Student: The target is the putative HTH-type transcriptional regulator YgaV from Pseudomonadota.

Target sequence: MTSSCCAPAALPAAAIDTDDLAALCKAIGHPARLQLLRHLIKHGDCYFGSLADVLPLAASTISKHVSILKEAGLIEGSSDVQRVCYCVRPERLAQLKAMIGAL

Starting minibinder sequence: SPEKEEELRKELLKEMKKVAEKLPEKYRKKMLELLEFIEREAKKPEEKKMSVKEAIEFSRFYLKRVRRRLGKMPAVEKGLEILDKIEKKLN

Co-folded model of the target and the binder:
Amino acid sequence: MTSSCCAPAALPAAAIDTDDLAALCKAIGHPARLQLLRHLIKHGDCYFGSLADVLPLAASTISKHVSILKEAGLIEGSSDVQRVCYCVRPERLAQLKAMIGAL
Amino acid sequence: SPEKEEELRKELLKEMKKVAEKLPEKYRKKMLELLEFIEREAKKPEEKKMSVKEAIEFSRFYLKRVRRRLGKMPAVEKGLEILDKIEKKLN
């Protein structure tokens, strides 16, 4: 491939922080967390409801997955109980995509 | 009291709908979805019913997100002020 791809701009200026990239990859490195993240993105970046409707998992397990995504900065939310408002952080997602593309 | 909480919930929904109508379409649509969610959760049996305190917290969360993405807007600042006022009436 000899042409410039439609990759995110300014990749060299976004130096890869290998510790941060590793933490982000670890955070999304579970099928349930990927499903959660994809669900939020498809719902216009924010979801209001019960995450038990998205994943057939116990509430405590869902809460653990949500905490991992929040700690990585990929999502933000107001509650960790059955009733939630969660939104993806699009700038953080863009950082992950840029770092992956610069590998 | 239950009667006071129901009055405050109605006030919250009415005022937040006014705020939503002043937001750009993307944010207005999502704010209205939040208000519909609050209404549905308020109709659940008493032990599962969303409290007005929770409704305030969800509304405040979303308005703060709007502020972070769009900057300060009069409608958002007014909405946050109204939520604080309603919260004081609960106490």

Tutor: All structures and binding changes here are computed predictions, unconfirmed by measurement.

Student: Is binding lost with K44S in the binder?

Tutor: No, it's predicted to be preserved. K44 sits in a binder loop near the target's R83, another positive charge, while serine makes no steady contact. Removing that possible repulsion brings no evident benefit, so the starting design remains the parent sequence, the one on which mutations are made.

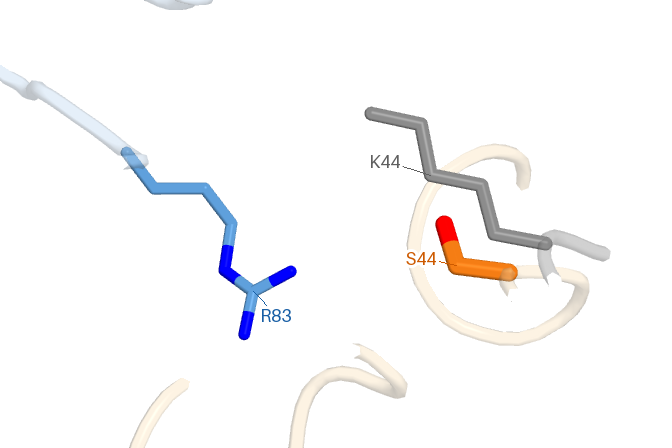
K44S beside target R83, with the old side chain gray, the new one orange and target residues blue. The close-ups each come from a single predicted structure, whose polar contacts are dashed; the text goes by what most predictions agree on, which may be fewer bonds.

Student: Does binding survive L34D and R68I intact?

Tutor: No, predicted binding weakens greatly. In the parent sequence, L34 in helix 2 rests against target F48, and R68 in helix 3 forms a salt bridge with target E76. The candidate has no reliable bound structure, so its contacts are unknown. Placing a charge against an aromatic ring is probably costly, but losing the salt bridge could matter too.

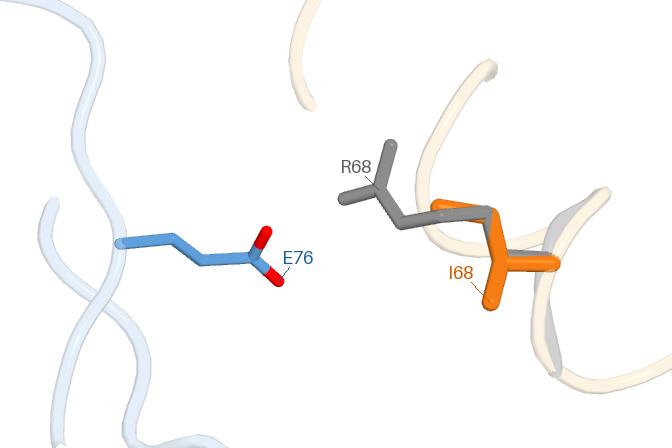
R68I near target E76, with the candidate laid onto the parent's pose.

Student: Does the L32K candidate bind more tightly or more loosely than the parent sequence?

Tutor: Neither; it's expected to bind about as well. Position 32 is in helix 2, but neither leucine nor lysine there touches the target consistently, which may explain the indifference. The parent sequence stays.

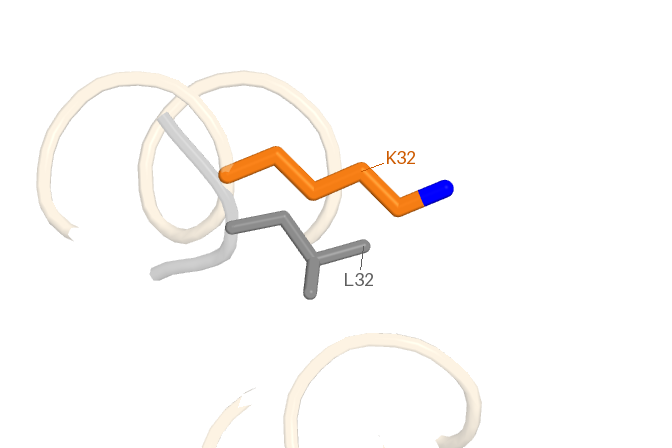
L32K, with no target residue close enough to be drawn.

Student: Is binding lost with F37I, F58D and R65L?

Tutor: Yes, predicted binding declines. F37 in helix 2 covers target F48, G49 and R83, whereas isoleucine reaches only F48. In helix 3, F58 lies across target S78, R83, V84 and C85. Aspartate still touches C85, but otherwise offers a hydrogen bond to S78 and a salt bridge to R83. Leucine at 65 meets target C87 but loses arginine's links to C46, E76 and V88. The new polar contacts apparently can't repay these losses, though no single mutation can be blamed.

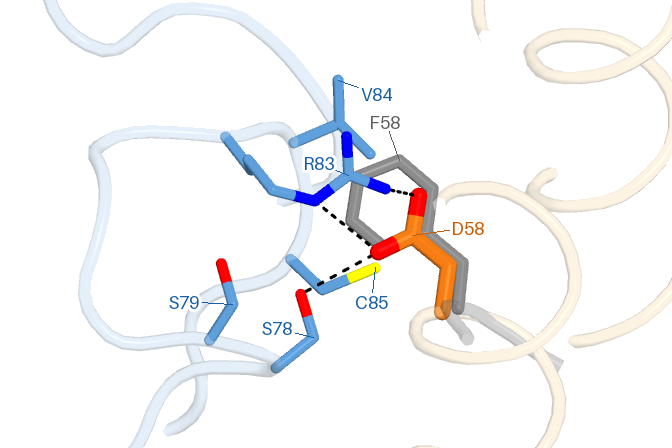
F58D with target S78, S79, R83, V84 and C85.

Student: Does binding survive F37S and K49L intact?

Tutor: No, it weakens sharply in the prediction. Serine loses all of F37's contacts, and the salt bridge from binder E54 to target R83 also disappears. The binder's loop residue K49 only grazes R83, and leucine there has no steady contact. Losing the aromatic ring is therefore the likelier cause, although it isn't isolated.

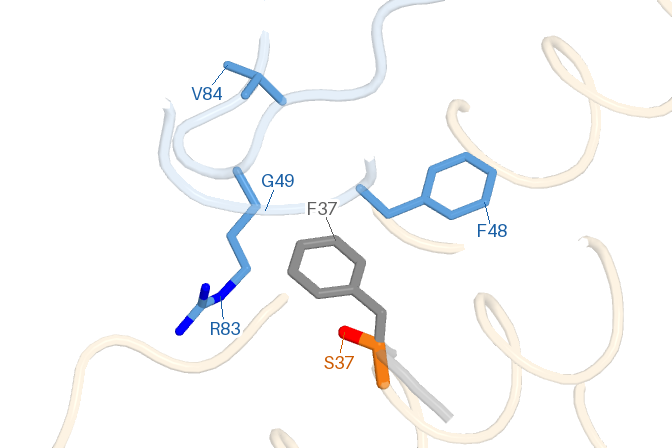
F37S with target F48, G49, R83 and V84.

Student: With K22E, K48E and E57K, is binding tighter or looser?

Tutor: Tighter, by prediction, and this candidate becomes the parent sequence. K57 in helix 3 reaches target S78, where glutamate has no steady contact. Binder position 48, in the loop, keeps its hydrogen bond to target R83, which uses the backbone and so can outlast a charge reversal. Position 22 in helix 1 makes no lasting contact either way. The added contact may help, but the gain belongs to the three together.

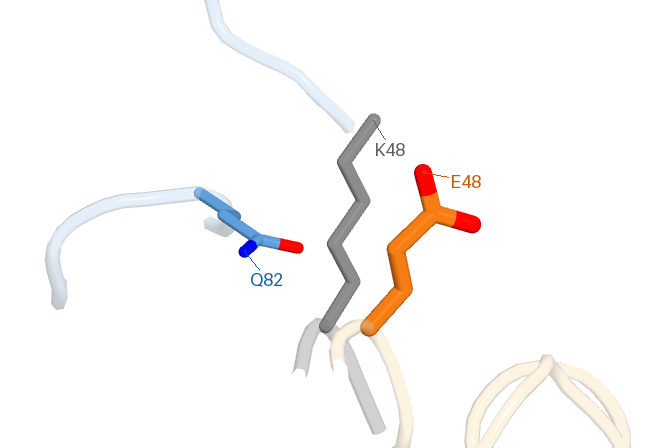
K48E beside target Q82.

Student: Is binding lost with R65Y?

Tutor: No, predicted binding improves, and R65Y is carried forward. Tyrosine in helix 3 keeps arginine's packing against target C46 and C87 and the hydrogen bond to the V88 backbone, while trading the salt bridge with target E76 for packing. A ring with a hydroxyl plausibly suits these strands because it covers surface and still donates a hydrogen bond. Elsewhere, binder K26 gains a salt bridge to target D45, and binder K57 leaves target S78.

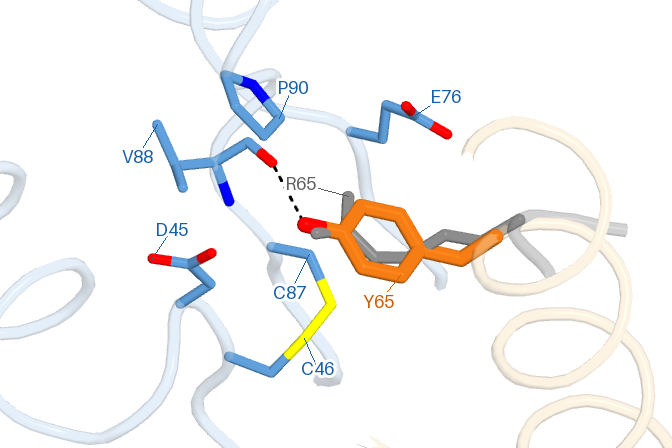
R65Y with target D45, C46, E76, C87, V88 and P90.

Student: Does binding survive M50D intact?

Tutor: No, it's predicted to be far weaker. The loop's M50 lies against target R83, and aspartate replaces that packing with a salt bridge. That sounds attractive, but binder E41 stops packing on R83, and binder E54 loses its bridge to R83 and its packing on target D80. The arginine already has acidic partners, so it probably benefits more from methionine's nonpolar cover than from another negative charge.

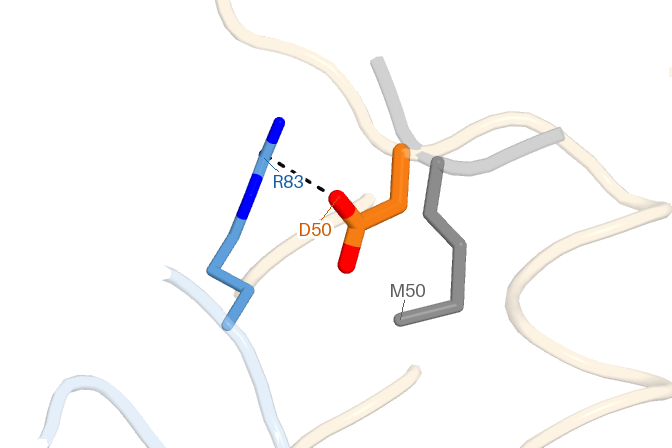
M50D beside target R83.

Student: Does the candidate with F37T, E48N and Y62M bind more tightly or more loosely?

Tutor: Much more loosely, as modelled. Threonine at 37 touches target F48 but no longer G49 or R83. Binder N48 retains the backbone hydrogen bond to R83, and in helix 3, Y62's contact with target C46 gives way to methionine's with F48. Shrinking F37 again accompanies a loss, which suggests that its reach matters, though the other mutations may contribute.

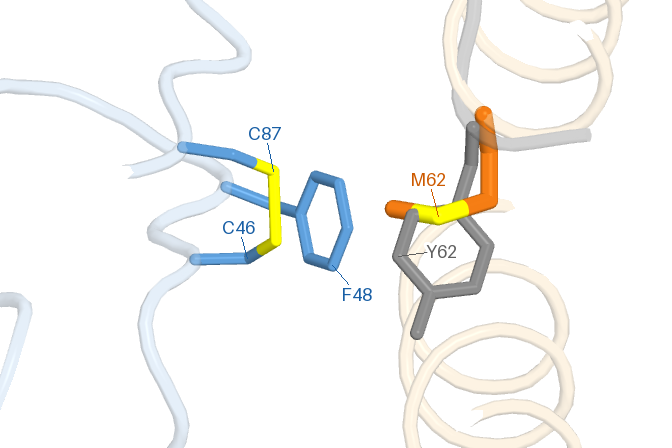
Y62M with target C46, F48 and C87.

Student: Is binding lost with K26L, L34N and F37E?

Tutor: Yes, computed binding declines steeply, and the candidate can't be placed on the target with confidence. These helix 2 mutations remove the lysine that pairs with target D45 and make two nonpolar partners of target F48 polar. Stripping the hydrophobic cover from that ring is a plausible cause, judging only from the parent's contacts.

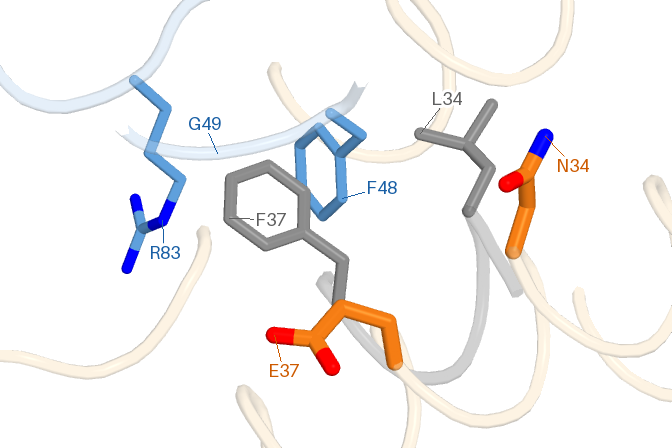
F37E and L34N with target F48, G49 and R83.

Student: Does binding survive F58K intact?

Tutor: No, it's expected to weaken. Lysine still lies against target R83 and C85 and adds a hydrogen bond to the R83 backbone, but gives up S78 and V84. Binder F61 also loses target S78, and binder K57 loses a hydrogen bond to the backbone of target S79. A slender, charged chain seems to cover these strands less well than a flat ring.

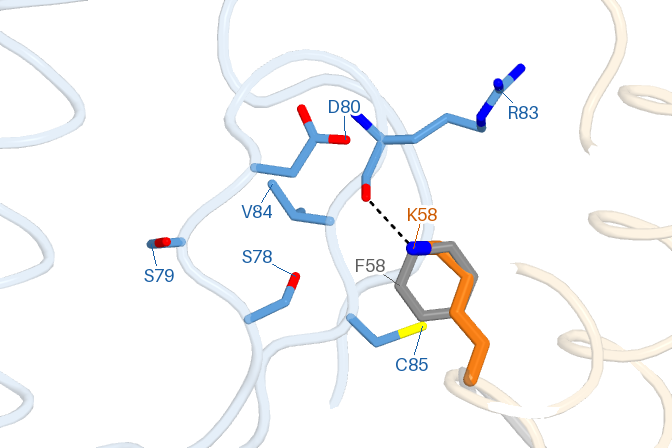
F58K with target S78, S79, D80, R83, V84 and C85.

Student: Do L34Y, M50V and E54K make binding tighter or looser?

Tutor: Far looser, in the prediction, with no trustworthy bound structure to inspect. In the parent sequence, L34 meets target F48, M50 meets target R83, and E54 in helix 3 touches target D80 and pairs with R83. Tyrosine might be too bulky, valine too short, or lysine repelled by the arginine, but these possibilities can't be separated.

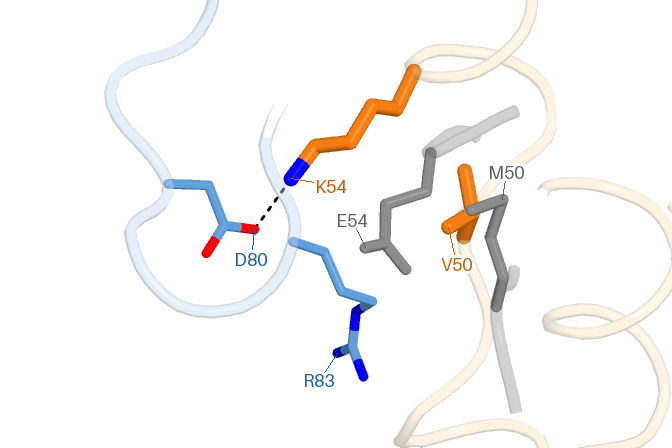
E54K and M50V with target D80 and R83.

Student: Is binding lost with L34V and F58Y?

Tutor: No, it's predicted to hold about level, so the parent sequence is unchanged. Valine still touches target F48. Tyrosine at 58 keeps target R83 and C85 and exchanges S78 and V84 for F48. Keeping one position aliphatic and the other aromatic may be why the pair is tolerated.

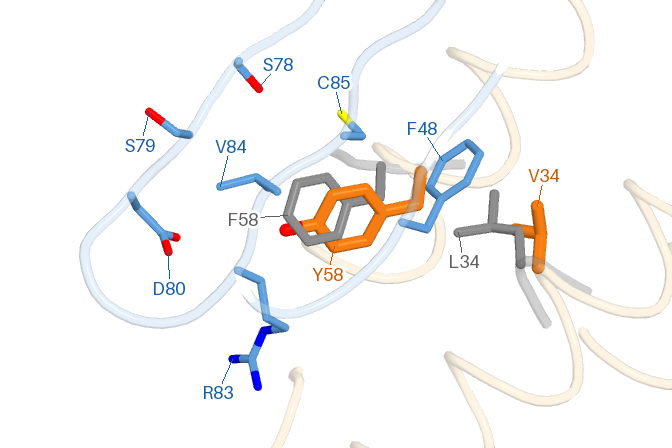
F58Y and L34V with target F48, S78, S79, D80, R83, V84 and C85.

Student: Does binding survive E54V and R69L intact?

Tutor: Yes, and it's predicted to improve, making this the new parent sequence. Valine at 54 loses the salt bridge to target R83 but keeps touching target D80, now without a like charge. Further along helix 3, leucine at 69 stays against target P90, shedding arginine's bridges to E76 and E91 and its proximity to the target's positive R89. Relief of repulsion may outweigh the lost bridges, although binder R68 now sits near R89 and neither mutation is isolated.

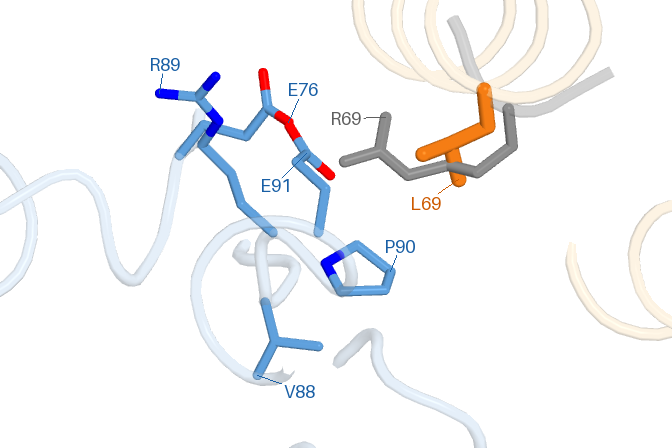
R69L with target E76, V88, R89, P90 and E91.

Student: Does the candidate with E41R and F58Y bind more tightly or more loosely?

Tutor: Much more loosely, by prediction. E41 in helix 2 packs and forms a salt bridge with target R83, whereas arginine confronts it with a like charge. Binder E48 also loses its backbone hydrogen bond to R83. Tyrosine at 58 keeps broad packing and adds hydrogen bonds to the backbone of target R83 and V84. Since F58Y is tolerated alongside L34V in the previous parent sequence, E41R is the stronger suspect.

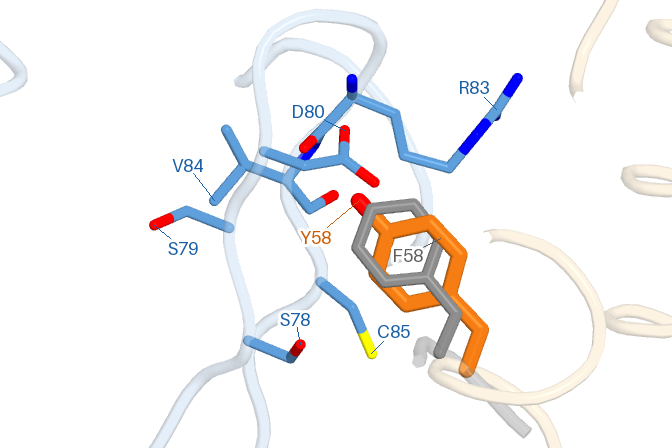
F58Y with target S78, S79, D80, R83, V84 and C85.

Student: Is binding lost with V54A and F61W?

Tutor: Yes, modelled binding declines. Alanine at 54 only brushes target D80, where valine packs against it. Tryptophan at 61 in helix 3 meets the same target residues as phenylalanine: E76, G77, S78, C85 and C87. Thinner packing at D80 may be responsible; the contacts don't reveal whether the larger ring also has a cost.

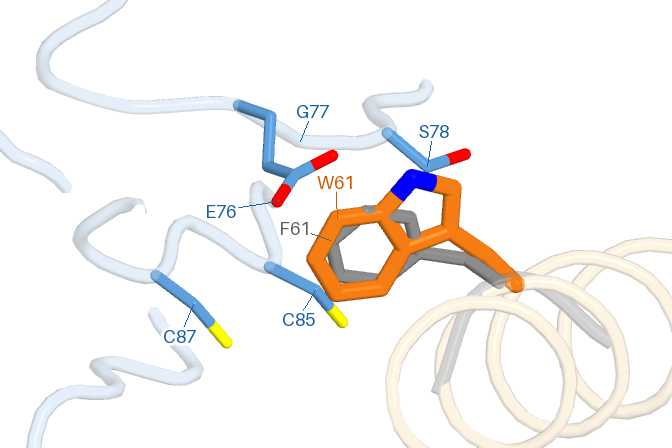
F61W with target E76, G77, S78, C85 and C87.

Student: Which candidate is best overall?

Tutor: The one carrying K22E, K48E, E54V, E57K, R65Y and R69L. It's predicted to bind far better than the starting design, with a confidently modelled interface.

Final sequence: SPEKEEELRKELLKEMKKVAEELPEKYRKKMLELLEFIEREAKKPEEEKMSVKVAIKFSRFYLKYVRRLLGKMPAVEKGLEILDKIEKKLN

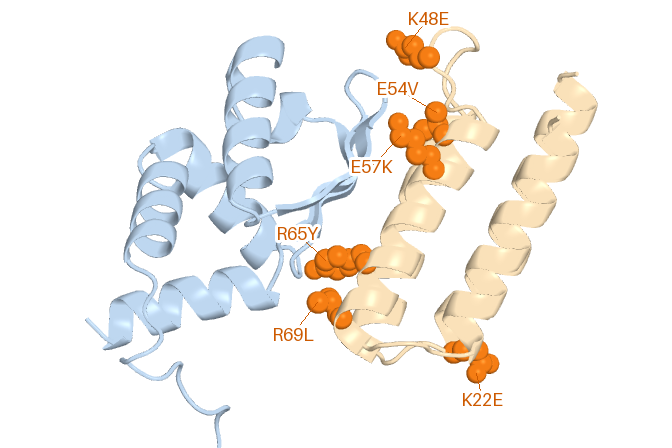
The final complex, with the target pale blue, the binder pale orange and side chains that differ from the start as orange spheres.

Student: What does this target want from a binder?

Tutor: The predictions favor nonpolar and aromatic cover over its strands. In helix 2, that means leucine or perhaps valine at 34 and phenylalanine at 37, both against target F48. In helix 3, it means rings at 58, 61 and 65 over the surface around target C85 and C87. Tyrosine at 65, which also bonds to the target backbone, is the only gain traced to a single mutation.

Around target R83, they favor methionine at binder position 50, glutamate at 41 and a backbone hydrogen bond from 48. Valine at 54 and leucine at 69 are favored as a pair over charged residues that meet both opposite and like charges.

They argue against a charge at 58 or aspartate at 50 and, from combined mutations only, against polar residues at 34, smaller ones at 37 and a positive charge at 41. On this surface, a new salt bridge is generally predicted to be a poor trade for established packing.